Biochemist: The target is an ImmA/IrrE family metallo-endopeptidase from Bacillaceae.

Target sequence: MRSIETSQLLKVALDEGIVIEYWDFPPPLEAVYLFEPGLPPNIGLSKRILETPAYFRCVLAEELGHHFTTVGPCISRQTMSYHERLNVSKVEYKAMKWAAEFLIPFKDIKRAVLWECYWTQYHLAEYFDVTLEMIKFRLGLPDVIELVKYTKAAKYG

Starting minibinder: MSADELRRMKEFLYRFIRANSPHMSAEELDELLSLIDGIDPDNFPDDDEFWRQFYEILQRNGIIRAR

Computed backbone of the complex, before any changes:
Amino acid sequence: MRSIETSQLLKVALDEGIVIEYWDFPPPLEAVYLFEPGLPPNIGLSKRILETPAYFRCVLAEELGHHFTTVGPCISRQTMSYHERLNVSKVEYKAMKWAAEFLIPFKDIKRAVLWECYWTQYHLAEYFDVTLEMIKFRLGLPDVIELVKYTKAAKYG
Amino acid sequence: MSADELRRMKEFLYRFIRANSPHMSAEELDELLSLIDGIDPDNFPDDDEFWRQFYEILQRNGIIRAR
Repeated sequence: MRSIETSQLLKVALDEGIVIEYWDFPPPLEAVYLFEPGLPPNIGLSKRILETPAYFRCVLAEELGHHFTTVGPCISRQTMSYHERLNVSKVEYKAMKWAAEFLIPFKDIKRAVLWECYWTQYHLAEYFDVTLEMIKFRLGLPDVIELVKYTKAAKYG
Repeated sequence: MSADELRRMKEFLYRFIRANSPHMSAEELDELLSLIDGIDPDNFPDDDEFWRQFYEILQRNGIIRAR
């Protein structure tokens, strides 16, 4: 099975009625997810990340993650109450988890872990054609952590 | 930047700060609006001082994070 293509992410956005716009934002802003009542959802993307397809896919997938996992504003705010700040952290985690699981499905990372035990995080990033940061996040999710523990236990069994 | 392209970008930036206006003071919102209104098409989008000021307000309010 091949890595997730940029066109697959764009089709997800299209099917959800999300308007995508491209702007020349300088760093650190690379993407914005906007939801306004009465208007279609909008993702604004920096033109500056288009030349790096793996990075572009990770950024776009995270914004799609906000779309699918959010019930309200998804941008973190330091001026919010403690409870609201905690909820924003959970929202950002859920969006990133959605993106990681979409780009790096469990069945594919399981096969890589079980059959290619010498693969570094760098090799995994090349194999899935995503950023190293996305691989680190994916490997830290509970399903992969449990897989690695189980694999080590079976080895000694 | 063309006048039409700048108009569309201003509209997007207005939408962005409008969506986040409940999370800023009225003074900060006025400051962002003034920055957008004052965009010079001859210097944009390469206006480093605009982006520095714009991002400073957004980061101070947790609207964007440093990367």

Structural biologist: All structures and outcomes here are computed predictions, not measurements.

Biochemist: What does A19E do? Binder A19, in helix 1, only grazes target L34.

Structural biologist: It roughly ties in silico, so the parent sequence stays. E19 rests against target L34 and F35 and hydrogen-bonds to the F35 backbone, while binder R15 reaches L34. Repulsion from nearby target E36 may cancel those gains.

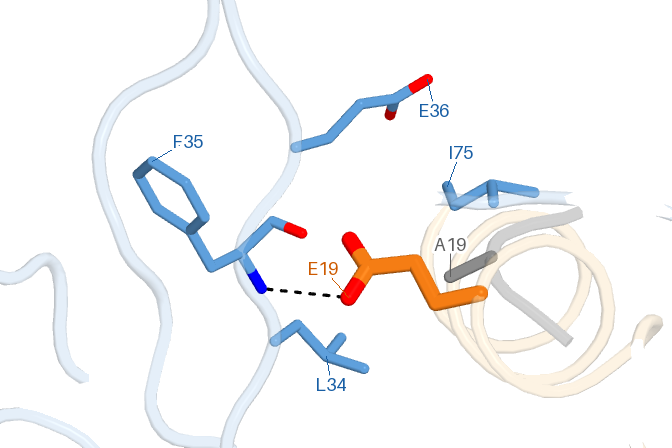
Binder A19E, old side chain gray and new orange, with target L34, F35, E36 and I75 in blue. Dashes in these pictures mark polar contacts in a single prediction; a bond that most other predictions lack is treated as absent in the text.

Biochemist: And I63W, at a binder loop position with no stable target contact?

Structural biologist: That underperforms in silico. W63 merely brushes target R77. Binder A19 gains target E36, but binder H23 loses its hydrogen bond to R77 and binder P45 leaves target D24. The bulk seems to disturb more than it adds.

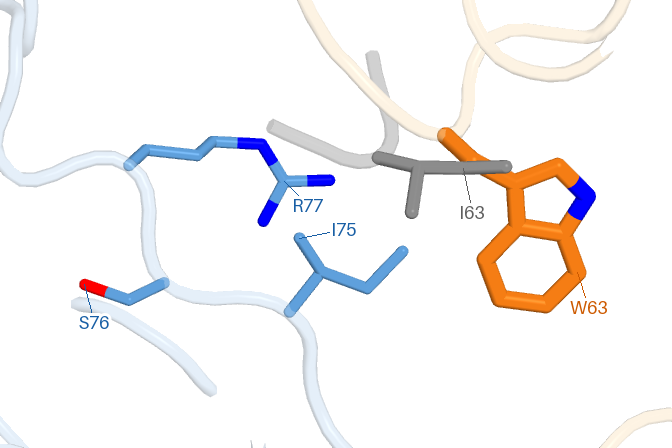
Binder I63W with target I75, S76 and R77.

Biochemist: How about M9A/R15K/H23Y? In helix 1, M9 contacts target W23 and F25, R15 meets target E36, and H23 hydrogen-bonds to target R77.

Structural biologist: This candidate underperforms badly in silico. No reliable pose emerges, so contacts cannot explain it, and no single mutation can be blamed.

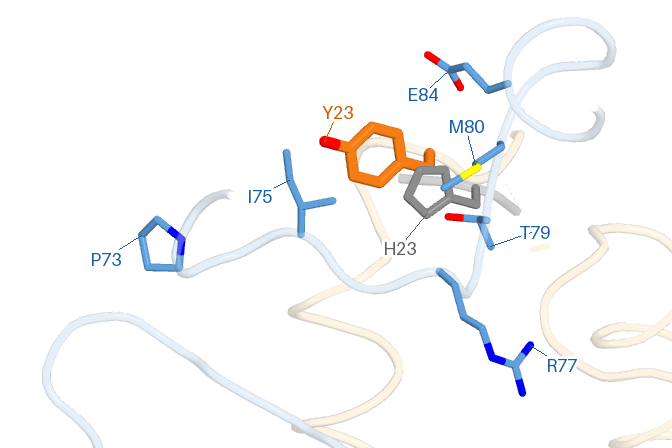
Binder H23Y with target residues including I75, R77 and M80.

Biochemist: What of R52Q/R65P/A66S? Of these binder residues, only loop residue R65 holds a contact, a salt bridge to target E92.

Structural biologist: In silico, it underperforms. The binder shifts, setting P65 against target E62 and Q52 lightly against target P28, with S66 free. The E92 bridge disappears, as does binder R18's bridge to target E36. Those losses may matter, though the mutations are not separated.

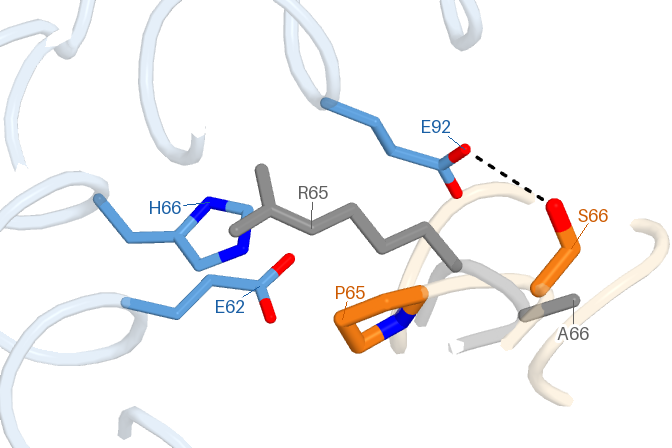
Binder R65P/A66S with target E62, H66 and E92, the old binder overlaid on the new pose.

Biochemist: And R15N/Q59N/G62I? Binder R15 lies against target E36, while Q59 in helix 3 and loop residue G62 skim target P28 and R77, respectively.

Structural biologist: It underperforms by a wide margin in silico, with no dependable placement. Removing a positive charge near target E36 could contribute, as could losing glycine's flexibility.

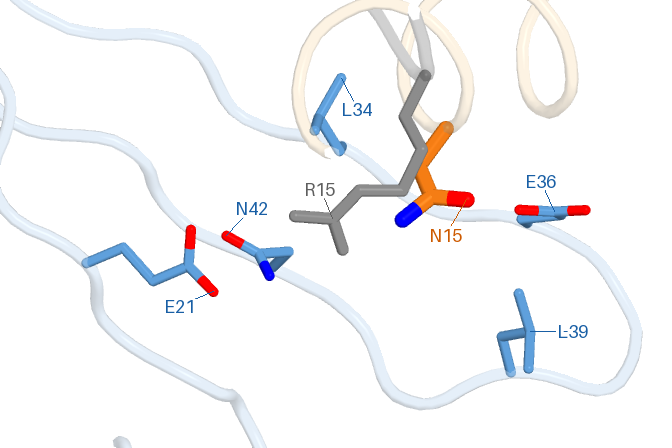
Binder R15N with target residues including L34, E36 and L39.

Biochemist: What about R15G/R60K/I63V? Unlike R15, binder R60 in helix 3 and I63 have no lasting target contact.

Structural biologist: This also underperforms heavily in silico, and its pose is uncertain. Glycine may weaken helix 1. Each candidate replacing R15 fares poorly, but always alongside other mutations.

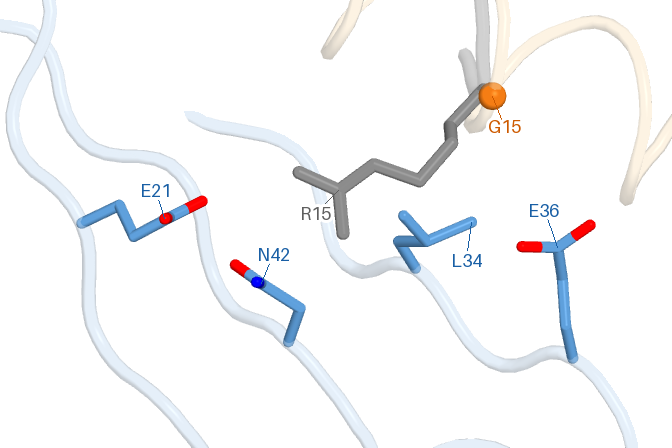
Binder R15G with target E21, L34, E36 and N42.

Biochemist: How does A19I/H23Y/R67N fare? Binder A19 grazes target L34, H23 hydrogen-bonds to target R77, and terminal R67 brushes a target patch including P28 and E30.

Structural biologist: It outperforms in silico and becomes the parent sequence. I19 settles against target L34 and E36, and binder R15 also gains L34. Y23 touches R77 without the hydrogen bond, and N67 has no steady partner. Isoleucine plausibly adds packing without glutamate's repulsion, although its contribution is not isolated.

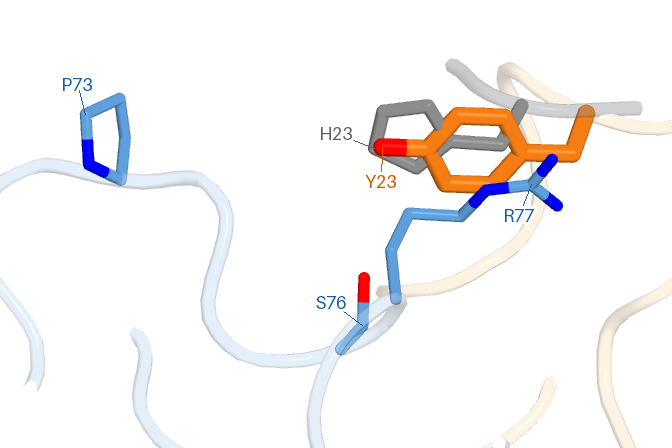
Binder H23Y with target P73, S76 and R77.

Biochemist: And D48V, in binder helix 3, where aspartate makes no stable target contact?

Structural biologist: It strongly outperforms in silico and is carried forward in the parent sequence. V48 has no steady target contact either, yet binder F16 gains target Q78, I19 gains target C74, and binder N20 hydrogen-bonds to target S76. Binder Y23 and Y55 release target R77 and P27, respectively. The effect looks indirect: perhaps removing a charge from an acidic stretch changes how the helices settle.

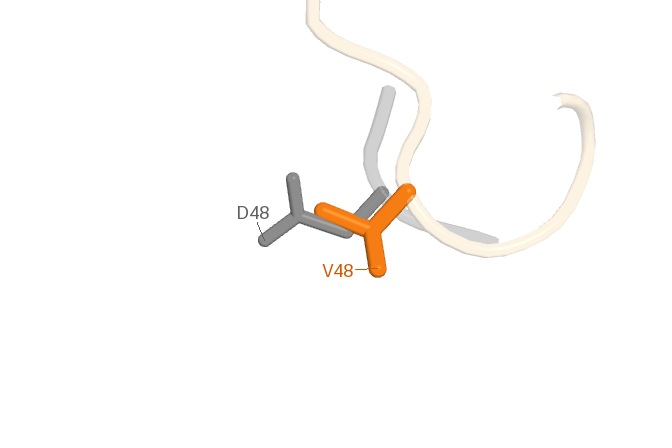
Binder D48V, with no target residue close enough to draw.

Biochemist: What about D47S in the adjoining binder loop, also without a steady target partner?

Structural biologist: In silico it greatly underperforms the new parent sequence. S47 remains unengaged, but the pose moves, and binder R15, F16 and I19 lose packing with target E36, Q78 and C74, respectively. Aspartate may help organize the start of helix 3.

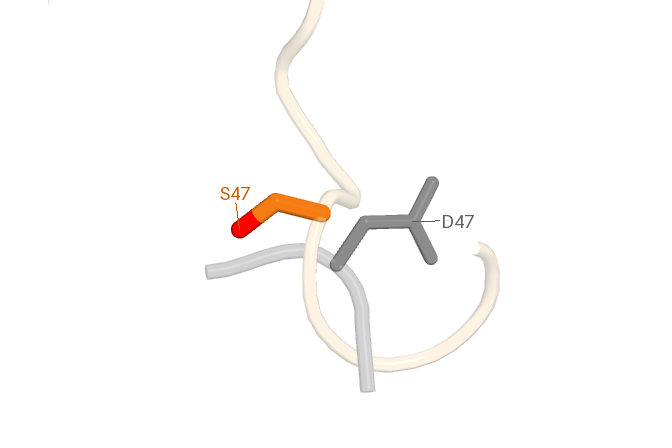
Binder D47S, with no target residue in drawing range.

Biochemist: And I64V? In the parent sequence, this binder loop residue nestles against target Q78 and M80.

Structural biologist: The candidate underperforms sharply in silico. The binder repositions, leaving V64 just touching target L29. Binder F16 loses Q78, and I19 loses target C74 and S76. Isoleucine's extra carbon may help seat the binder along this target strand.

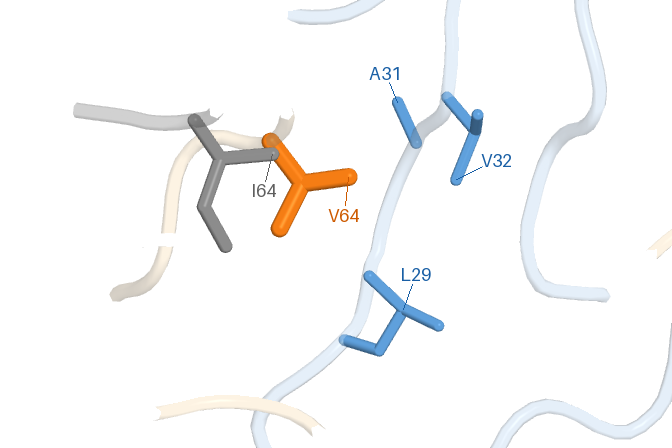
Binder I64V with target L29, A31 and V32, the old binder overlaid on the new pose.

Biochemist: What does I63L do? Binder I63 now lightly touches target Q78.

Structural biologist: It underperforms severely in silico. L63 has no stable contact and the pose changes. Binder M9 and Y55 gain target F25 and P27, but binder F16 and I19 lose target Q78, C74 and S76. Since leucine and isoleucine are the same size, branching probably matters here.

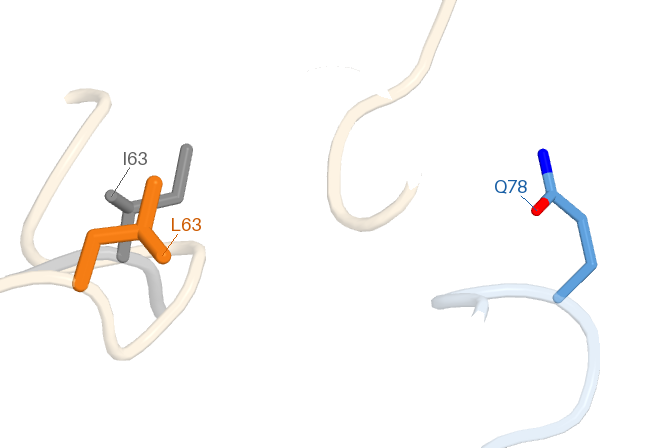
Binder I63L with target Q78.

Biochemist: How about M9I/F12R/D46T? Binder M9 touches target W23, and loop residue D46 sits near like-charged target D24. F12, in helix 1, fits among target W23, F25, V32, L34, N42 and G44.

Structural biologist: It underperforms drastically in silico and yields no trustworthy pose. Putting arginine into that largely hydrophobic patch is a likely cause, but the other mutations may share responsibility.

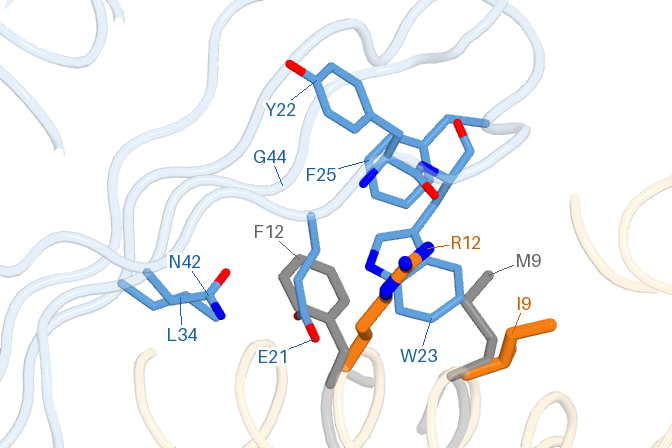
Binder M9I/F12R overlaid on the earlier pose, with target residues including W23, F25 and L34.

Biochemist: And M9A alone, at that contact with target W23?

Structural biologist: By a large margin, it underperforms in silico. A9 scarcely reaches W23. Binder R8 gains a salt bridge to target E21, but binder F12, F16 and I19 lose target N42, Q78 and S76, respectively. Methionine's length appears to steady helix 1 on the target.

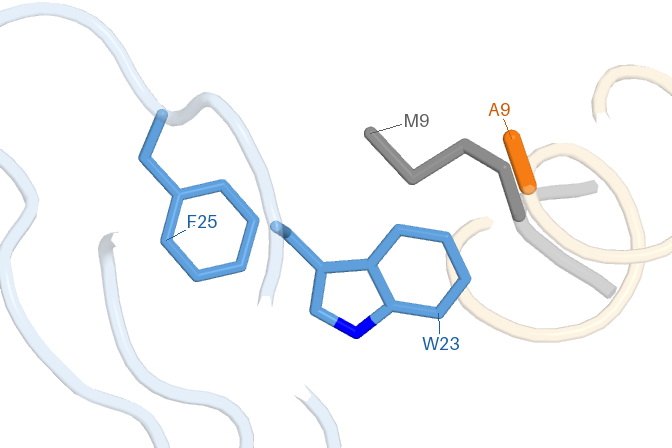
Binder M9A with target W23 and F25.

Biochemist: What of L6Q? This binder helix 1 leucine has no persistent target contact.

Structural biologist: It substantially underperforms in silico. Q6 makes no steady contact either. Binder M9 and Y55 gain target F25 and P27, while binder F12, F16 and I19 lose target V32, Q78 and C74. Leucine may support the binder's own core, where a polar amide would fit poorly.

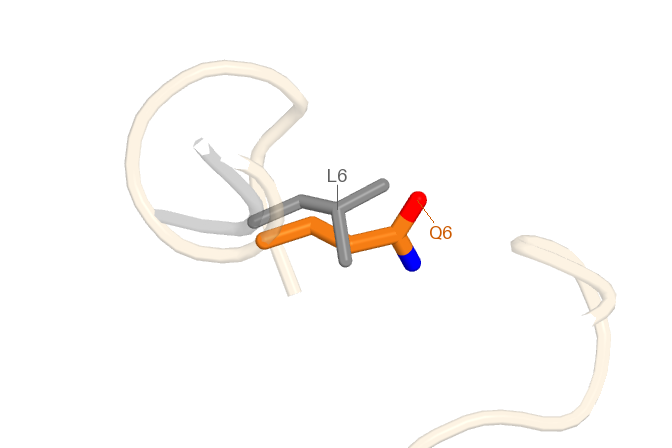
Binder L6Q, with no target residue near enough to show.

Biochemist: And N20T/P45F/I64V? Binder N20, in helix 1, hydrogen-bonds to target S76. In the loops, P45 meets target D24, and I64 meets target Q78 and M80.

Structural biologist: The combination heavily underperforms in silico. T20 leans on target I75 instead, F45 finds no stable partner, and V64 grazes target P28. Binder F16 trades Q78 for I75, and I19 loses S76. I64V is damaging alone, so the others' effects are unclear.

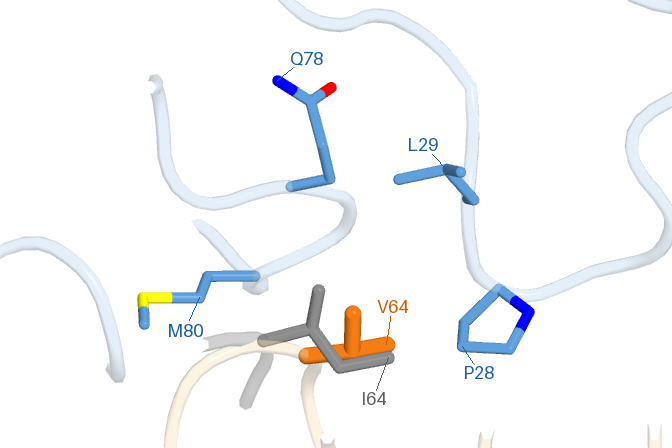
Binder I64V with target P28, L29, Q78 and M80.

Biochemist: What about M9T/F12L/I19Y? Binder M9 and F12 cover the patch around target W23, and I19 contacts target L34, E36 and C74 through S76.

Structural biologist: In silico, it underperforms by a long way. Without a credible pose, I can only suspect that reshaping these packing residues together spoils the fit.

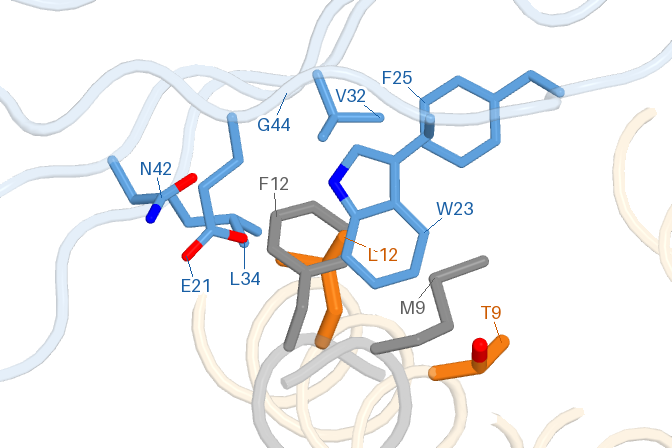
Binder M9T/F12L with target residues including W23, F25, V32 and L34.

Biochemist: Which design is best overall?

Structural biologist: The one carrying A19I/H23Y/D48V/R67N, which far outperforms the starting design in silico.

Its sequence: MSADELRRMKEFLYRFIRINSPYMSAEELDELLSLIDGIDPDNFPDDVEFWRQFYEILQRNGIIRAN

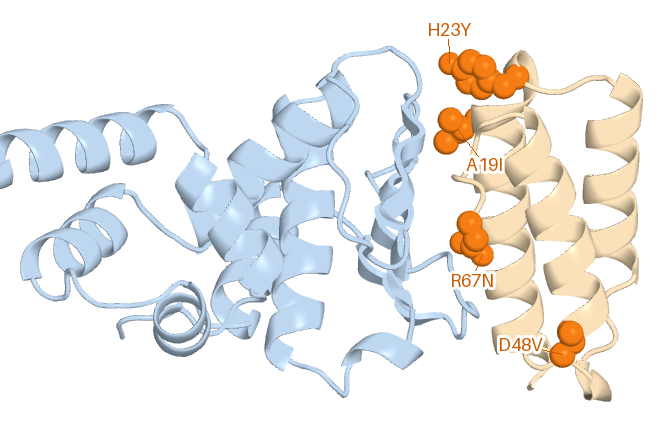
The whole final complex, target pale blue and binder pale orange, with side chains changed from the start as orange spheres.

Biochemist: What does this target want from a binder?

Structural biologist: The predictions favor a hydrophobic face on binder helix 1: long M9 against target W23, aromatic F12 and F16 over target V32 and L34, and branched I19 reaching target C74 through S76. Polar partners border it, with binder R15 and R18 forming salt bridges to target E36, binder E5 pairing with target K47, and binder N20 hydrogen-bonding to target S76.

In helix 3, the binder's aromatic W51 and Y55 cover the target loop from F25 to L29. Near the tail, the predictions favor isoleucine at binder positions 63 and 64, beside target Q78, and the best design keeps R65 paired with target E92. Several of these preferences rest on modelled contacts rather than isolated mutations.

The predictions disfavor shortening binder M9 or I64 and, less certainly, replacing F12 or R15. Positions without target contacts need care too: the predictions favor keeping binder L6 and D47, and having valine rather than aspartate at 48.